# Side-chain swaps in a nanobody designed against a DUF1292 protein

The target was a DUF1292 domain-containing protein from Bacillales.

Target sequence: MSVTYKGKEITLVQDPYIDGVSGQRPHYKATGEDVEGNEYLVTWDVKDNWEEIEDESEMCDWNQYEVQQA

Starting nanobody, numbered sequentially along the chain: QVQLQESGGGLVQPGGSLRLSCAASGFTDNLGSMSWVRQAPGEGREWVSDINYDGSHTFYADSVKGRFTIARDNVKNTLYLLMDSLKSDDTAVYYCARFSMSTVDGDLVPSLHWGQGTQVTVSS

Here is the predicted structure of the unmutated complex.
């Protein structure tokens, strides 16, 4: 699976997983790589009603992500 | 076909311990993130814990933190939940689930697979 950042295809090396501080709003993250081997961190914010969501596949808008080069 | 089978549930006294297992089979590609979710009688489902694909990152609901431990064995394709210091309000059916992501027509498409569940009952 992949995301797009500044016209580059970034391949995720893992499925997104939940991260954060217990008791606070969490986020999802995954590491990605471009064809040159550069590493990126991809993050997703959770929906506003995240505390009511039991199905992890509904936790985020998975096509709204932020990318930063690691 | 992806299949998830939970086991290890049973009747235990308060303060006791149990280890749940979830055997995963039928995967044709990479290992996804896995989780435990529970449902008490008459209640909605409650997420319990999550573990990433290689086990390097775990996360717990506040209600179980410090008492439950999630682990996985990727050689055996098995997920575990080690439950200690069990309380009566831990009584529930416990389900394992596999979260995975794919790309379809340029879009990320999530998918969640559930097991059939295993009953945990904590009573004196």
């Amino acid at each position: 699976m992949s995301v797009t950042y500044k016209g580059k295809e970034i391949t995720l090396v893992q499925d997104p997983y939940i991260d954060g501080v217990s008791g606070q709003r969490p986020h999802y993250k995954a590491t990605g790589e471009d064809v040159e081997g550069n590493e990126y961190l991809v993050t997703w914010d959770v929906k506003d009603n995240w505390e009511e969501i039991e199905d992890e596949s509904e936790m985020c808008d998975w096509n709204q992500y932020e990318v930063q080069q690691a | 076909q992806v299949q998830l089978q939970e086991s290890g549930g049973g009747l235990v006294q308060p303060g006791g311990s149990l280890r749940l297992s979830c055997a995963a089979s039928g995967f044709t590609d990479n290992l996804g993130s896995m989780s435990w979710v529970r449902q008490a009688p008459g209640e909605g489902r409650e997420w319990v814990s999550d573990i990433n694909y290689d086990g390097s990152h775990t996360f717990y609901a506040d209600s179980v933190k410090g008492r439950f431990t999630i682990a996985r064995d990727n050689v055996k394709n098995t997920l575990y939940l080690l439950m200690d210091s069990l309380k009566s309000d831990d009584t529930a059916v416990y389900y394992c689930a596999r979260f995975s992501m794919s790309t379809v027509d340029g879009d990320l498409v999530p998918s969640l697979h559930w097991g059939q569940g295993t009953q945990v009952t904590v009573s004196s």

All structures and binding outcomes described here came from computation, and none was measured experimentally.

## CDR3 and CDR2 contacts

The first step, S100->F in the binder's CDR3, was computed to be unfavorable. The serine had only grazed target D15, and the phenylalanine variant could not be placed reliably. A bulky ring may have lacked room here, and the starting sequence remained the working design.

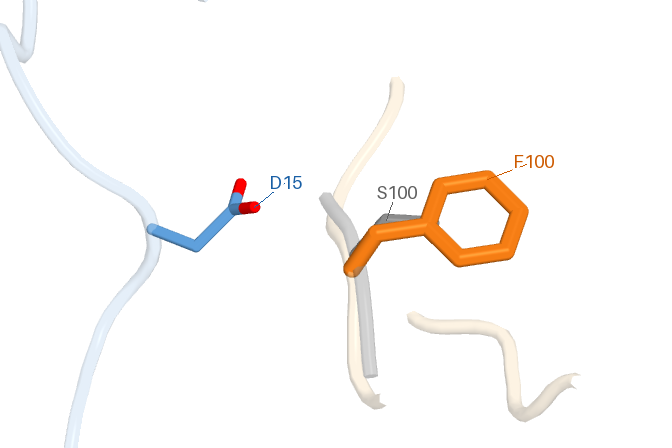
Binder S100->F beside target D15, with the old side chain in gray, the new one in orange and target residues in blue. Each close-up shows one of several predicted models, with close polar atoms joined by dashes; the description keeps to bonds found in a majority of the models.

The swap N52->W in CDR2 gave a predicted loss and was dropped. Asparagine had rested against target Y17, while tryptophan also reached target D19 and hydrogen-bonded to the backbone of I18. Binder L31 gained contacts, but binder D50 left target I18, and binder H57 lost its packing on target Y17 and its hydrogen bond to D19. The indole may have made its contacts at its neighbors' expense.

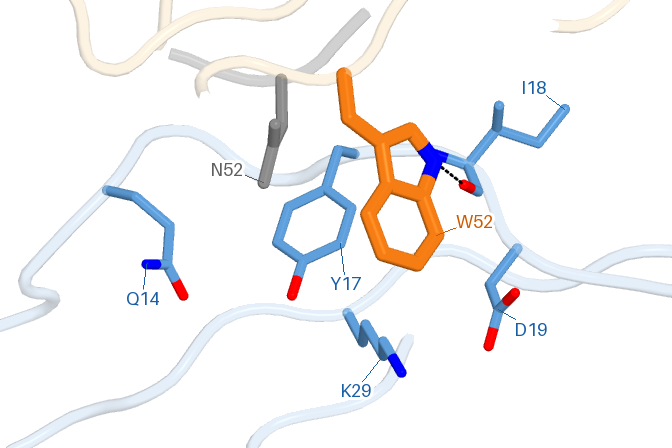
Binder N52->W near target Y17, I18 and D19.

With F99->L in CDR3, predicted binding was reduced, so F99 stayed. The phenylalanine had lain against target P16, E56, S57 and W62, and leucine kept all but P16. The broader aromatic side chain probably filled this site more completely.

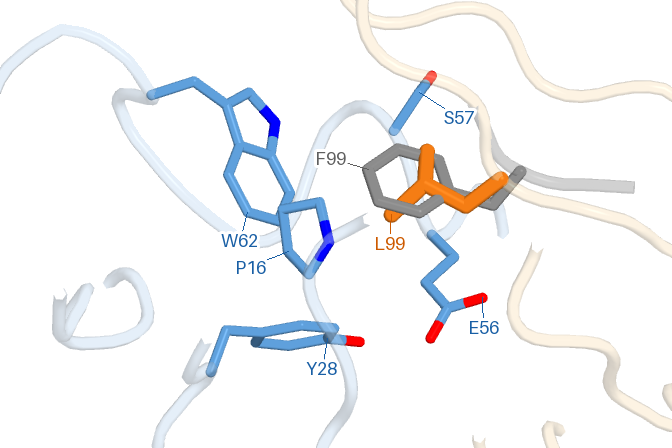
Binder F99->L among target P16, Y28, E56, S57 and W62.

Farther along CDR3, P110->K produced a large predicted loss and was rejected. Proline had sat against target S57 and W62, whereas the lysine variant had no dependable binding geometry. Proline restricts a loop and offers a compact nonpolar face to tryptophan, and a flexible, charged residue plausibly did neither.

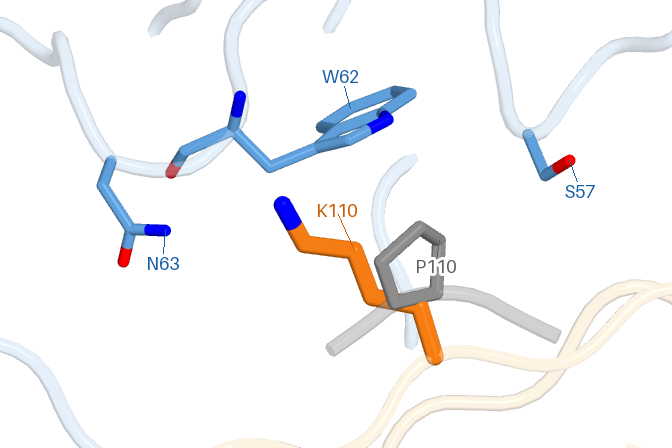
Binder P110->K, overlaid on the earlier design's pose, with target S57, W62 and N63.

The swap D107->E in the same loop left predicted binding essentially unchanged and was not adopted. Both acids merely brushed target N63, suggesting that extra length had little to act on.

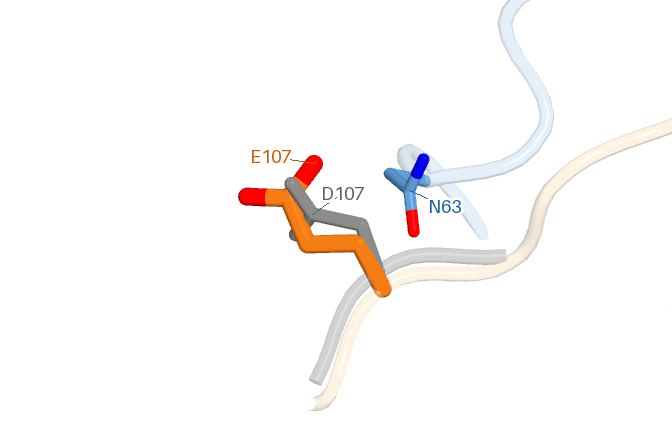
Binder D107->E next to target N63.

## CDR1 and CDR2 along target Q14 to P16

In CDR1, S33->L was computed to be strongly unfavorable and was discarded. Serine had formed a hydrogen bond to the backbone of target P16, and no trustworthy pose emerged with leucine. The swap removed a hydroxyl and added branched bulk, which may have crowded the target's main chain.

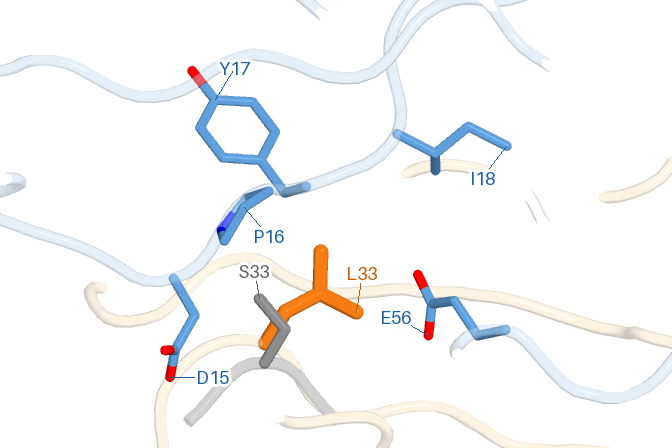
Binder S33->L, superimposed on the earlier design's pose, near target P16, Y17, I18 and E56.

At the adjacent position, G32->A brought a large predicted gain and entered the working design. Glycine had scarcely met target D15, but alanine made a backbone hydrogen bond to it. Binder L31 also settled against target Q14 and formed a backbone-to-backbone hydrogen bond with target D15. Alanine is less flexible than glycine and may have steadied CDR1 in a shape suited to this pairing. That benefit apparently outweighed the approach of binder D29 to the like-charged target D15.

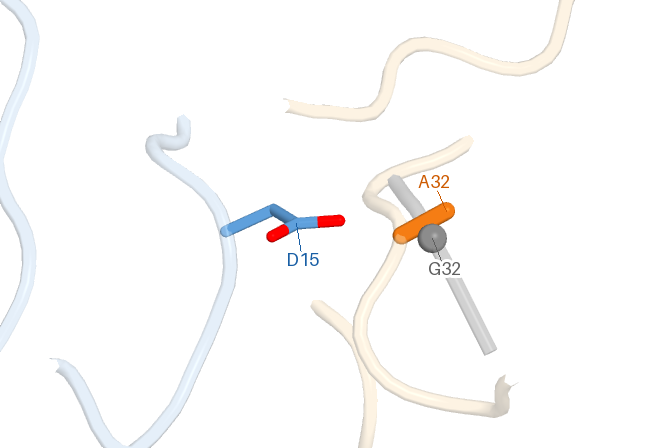
Binder G32->A alongside target D15.

The CDR2 swap Y53->V underperformed in silico by a wide margin, and tyrosine was retained. Its ring had leaned on target Q14, which valine hardly reached. Binder M101 also lost its backbone hydrogen bond to target D15. New contacts from binder L31 to target D15 and from binder R45 to target E54 did not compensate, suggesting that the ring's reach mattered.

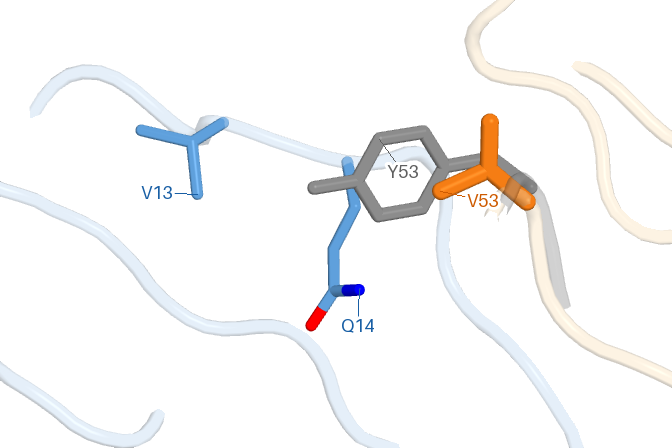
Binder Y53->V with target V13 and Q14.

## CDR3 against the target's terminal regions

For D107->T, predicted binding stayed about the same, and the working design kept aspartate. Threonine likewise made only glancing contact with target N63. Together with the glutamate result, this implied that neither charge nor exact length counted for much here.

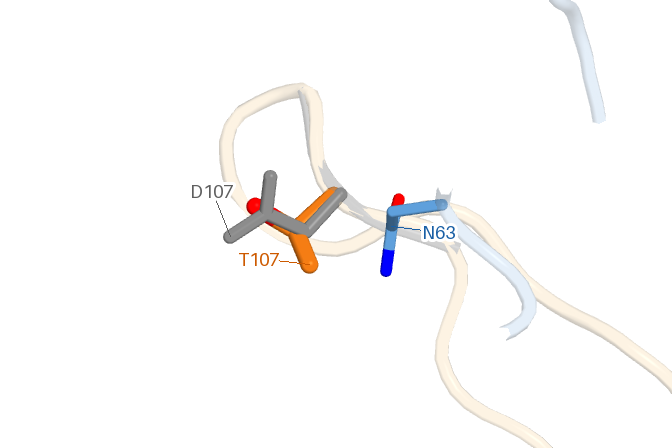
Binder D107->T next to target N63.

The swap L112->I was computed to be roughly neutral and was not carried forward. Leucine had contacted target D55 and E56, while isoleucine contacted D55 and S57. The isomers seemed to offer comparable packing.

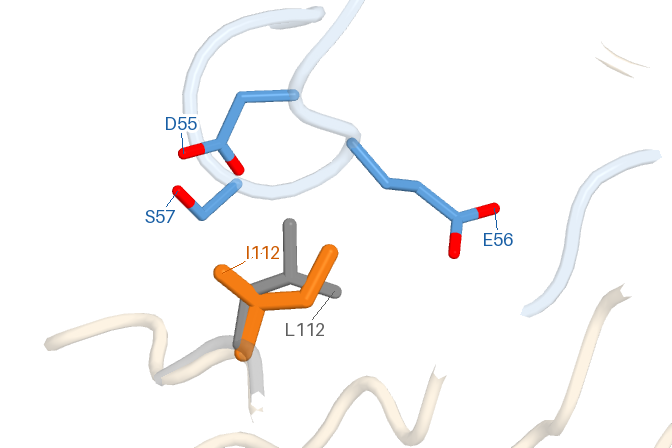
Binder L112->I near target D55, E56 and S57.

A predicted loss followed M101->L, so methionine remained. Leucine preserved the packing on target M1, P16 and W62 and the backbone hydrogen bond to D15, and it added target W44. However, binder L108 lost its own contact with target W44, and binder L31 came away from target Q14. The unbranched methionine may have fitted this shared hydrophobic patch with less disturbance.

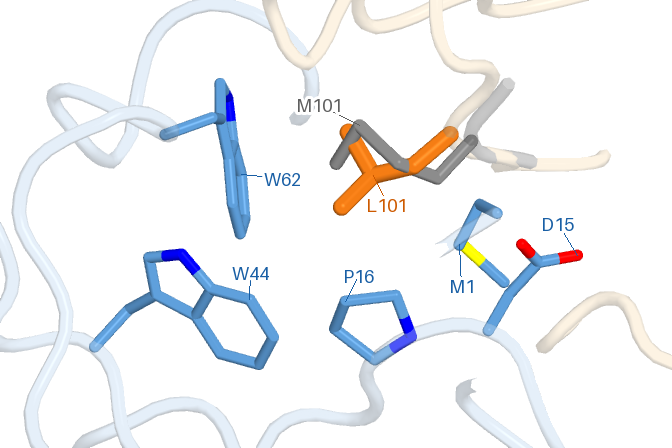
Binder M101->L among target M1, D15, P16, W44 and W62.

The next step, S102->T, made no appreciable difference to predicted binding, and serine was kept. Either residue only skimmed target M1, so the added methyl group probably had little to pack against.

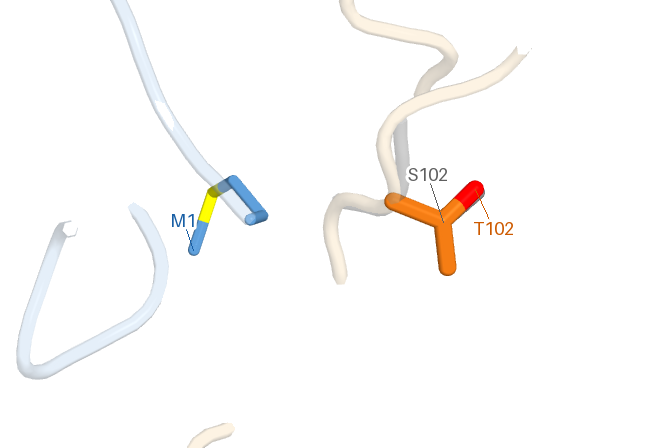
Binder S102->T beside target M1.

Repeated on the working design containing A32, S100->F was computed to be strongly unfavorable and was again discarded. A serine in marginal contact with target D15 once more gave way to a variant with no reliable pose. A sparse contact therefore did not guarantee spare room, perhaps because this serine helped to shape the loop.

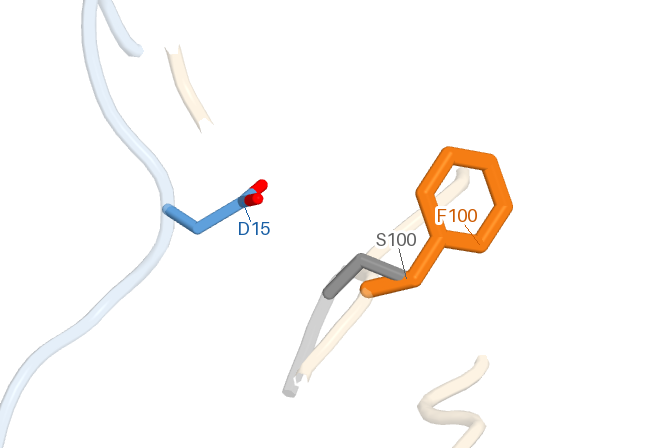
Binder S100->F beside target D15.

## CDR1 beside target D15 to I18

With S33->D, predicted binding was sharply reduced, and the swap was rejected. Serine had hydrogen-bonded to the backbone of target P16 and touched Y17. Aspartate instead packed against target Y17, I18 and E56 and bonded to the I18 backbone, bringing its negative charge close to that of E56. Despite new packing elsewhere, binder L31 and A32 lost their hydrogen bonds to target D15, and L31 left target Q14. Charge repulsion and a disturbed CDR1 were likely contributors, and the earlier leucine result suggested a limit on size as well.

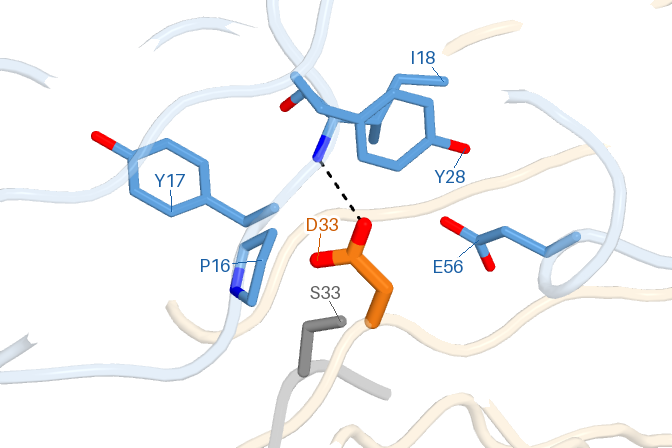
Binder S33->D among target P16, Y17, I18 and E56.

The swap A32->R led to a large predicted loss, leaving alanine in place. Alanine had made a backbone hydrogen bond to target D15, whereas the arginine variant could not be positioned with confidence. Although arginine complements aspartate in charge, this position probably had room only for a small residue.

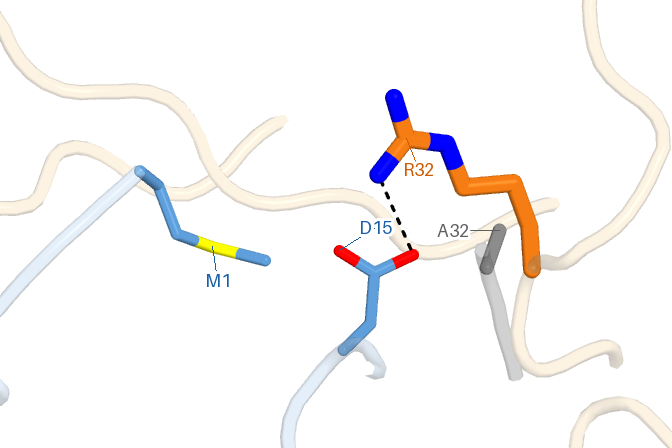
Binder A32->R near target M1 and D15.

## The surfaces around target G20 and Y28

In CDR2, F59->R outperformed the working design in silico and was carried forward. Phenylalanine had spread across target I18 through S22. Arginine kept the packing on I18 and D19 and added a hydrogen bond to the backbone of target G20, while binder F99 gained target Y28. A long side chain with a polar tip may have suited this loop's exposed backbone better than a ring did. The gain came even though binder A32 and S33 lost their hydrogen bonds to target D15 and P16, respectively, and binder D50 left target I18. Those particular contacts thus appeared dispensable.

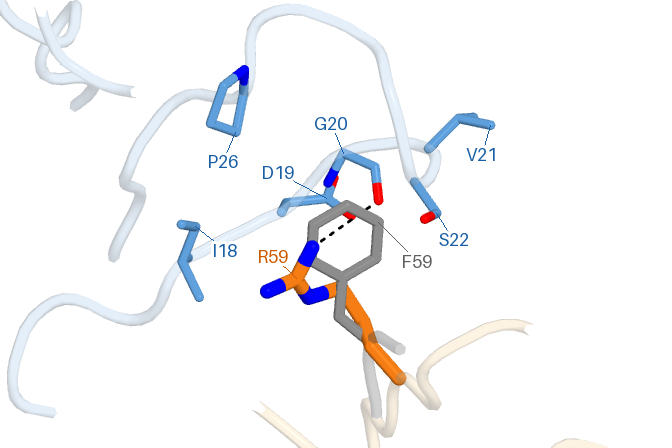
Binder F59->R along target I18, D19, G20, V21 and S22.

Applied to the working design containing R59, F99->L greatly reduced predicted binding and was not kept. Leucine retained target E56, S57 and W62 but lost Y28, and the binder shifted on the target. Binder L31 gave up its contacts with target Q14 and D15 and moved to Y17, which binder S33 left, while binder D29 took up Q14 and D15. Both tests of this swap were consistent with the aromatic ring helping to seat the binder.

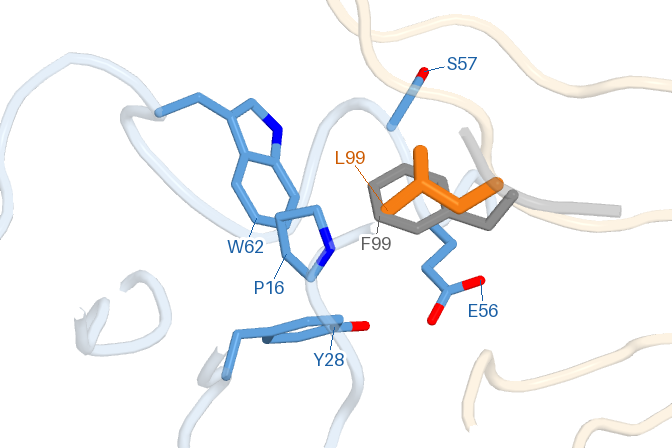
Binder F99->L among target P16, Y28, E56, S57 and W62.

## The interface as a whole

The best design overall carried G32->A + F59->R. It far outperformed the starting nanobody in silico, and its interface was modelled with moderate confidence.

Final sequence: QVQLQESGGGLVQPGGSLRLSCAASGFTDNLASMSWVRQAPGEGREWVSDINYDGSHTRYADSVKGRFTIARDNVKNTLYLLMDSLKSDDTAVYYCARFSMSTVDGDLVPSLHWGQGTQVTVSS

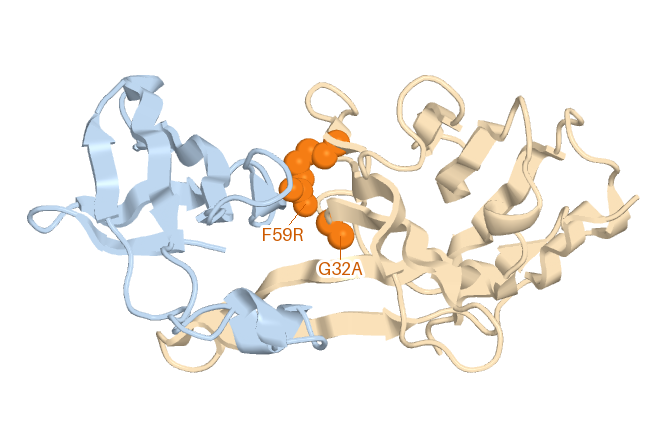
The final complex, with the target in pale blue, the binder in pale orange and the side chains from G32->A + F59->R as orange spheres.

The predictions favored a binder that followed the target's Q14 to G20 stretch closely. In CDR1, this meant alanine at position 32 and a small, neutral serine at 33, with binder L31 paired to the backbone of target D15. In CDR2, it meant aromatic Y53 against target Q14, compact N52 beside binder H57 at target Y17, and R59 reaching the backbone of target G20.

Around target W62, the predictions favored hydrophobic CDR3 residues of particular shapes: aromatic F99, flexible M101 and rigid P110. Binder L108 shared this patch and binder R45 formed a salt bridge with target E54, though neither was varied. Binder positions 102, 107 and 112 tolerated the modest swaps tried, without a predicted gain. The changes computed to be unfavorable were large side chains at binder positions 32, 33, 52 and 100, an acid at 33 near target E56, leucine at 101, lysine at 110, and smaller aliphatic residues in place of the rings at 53 and 99.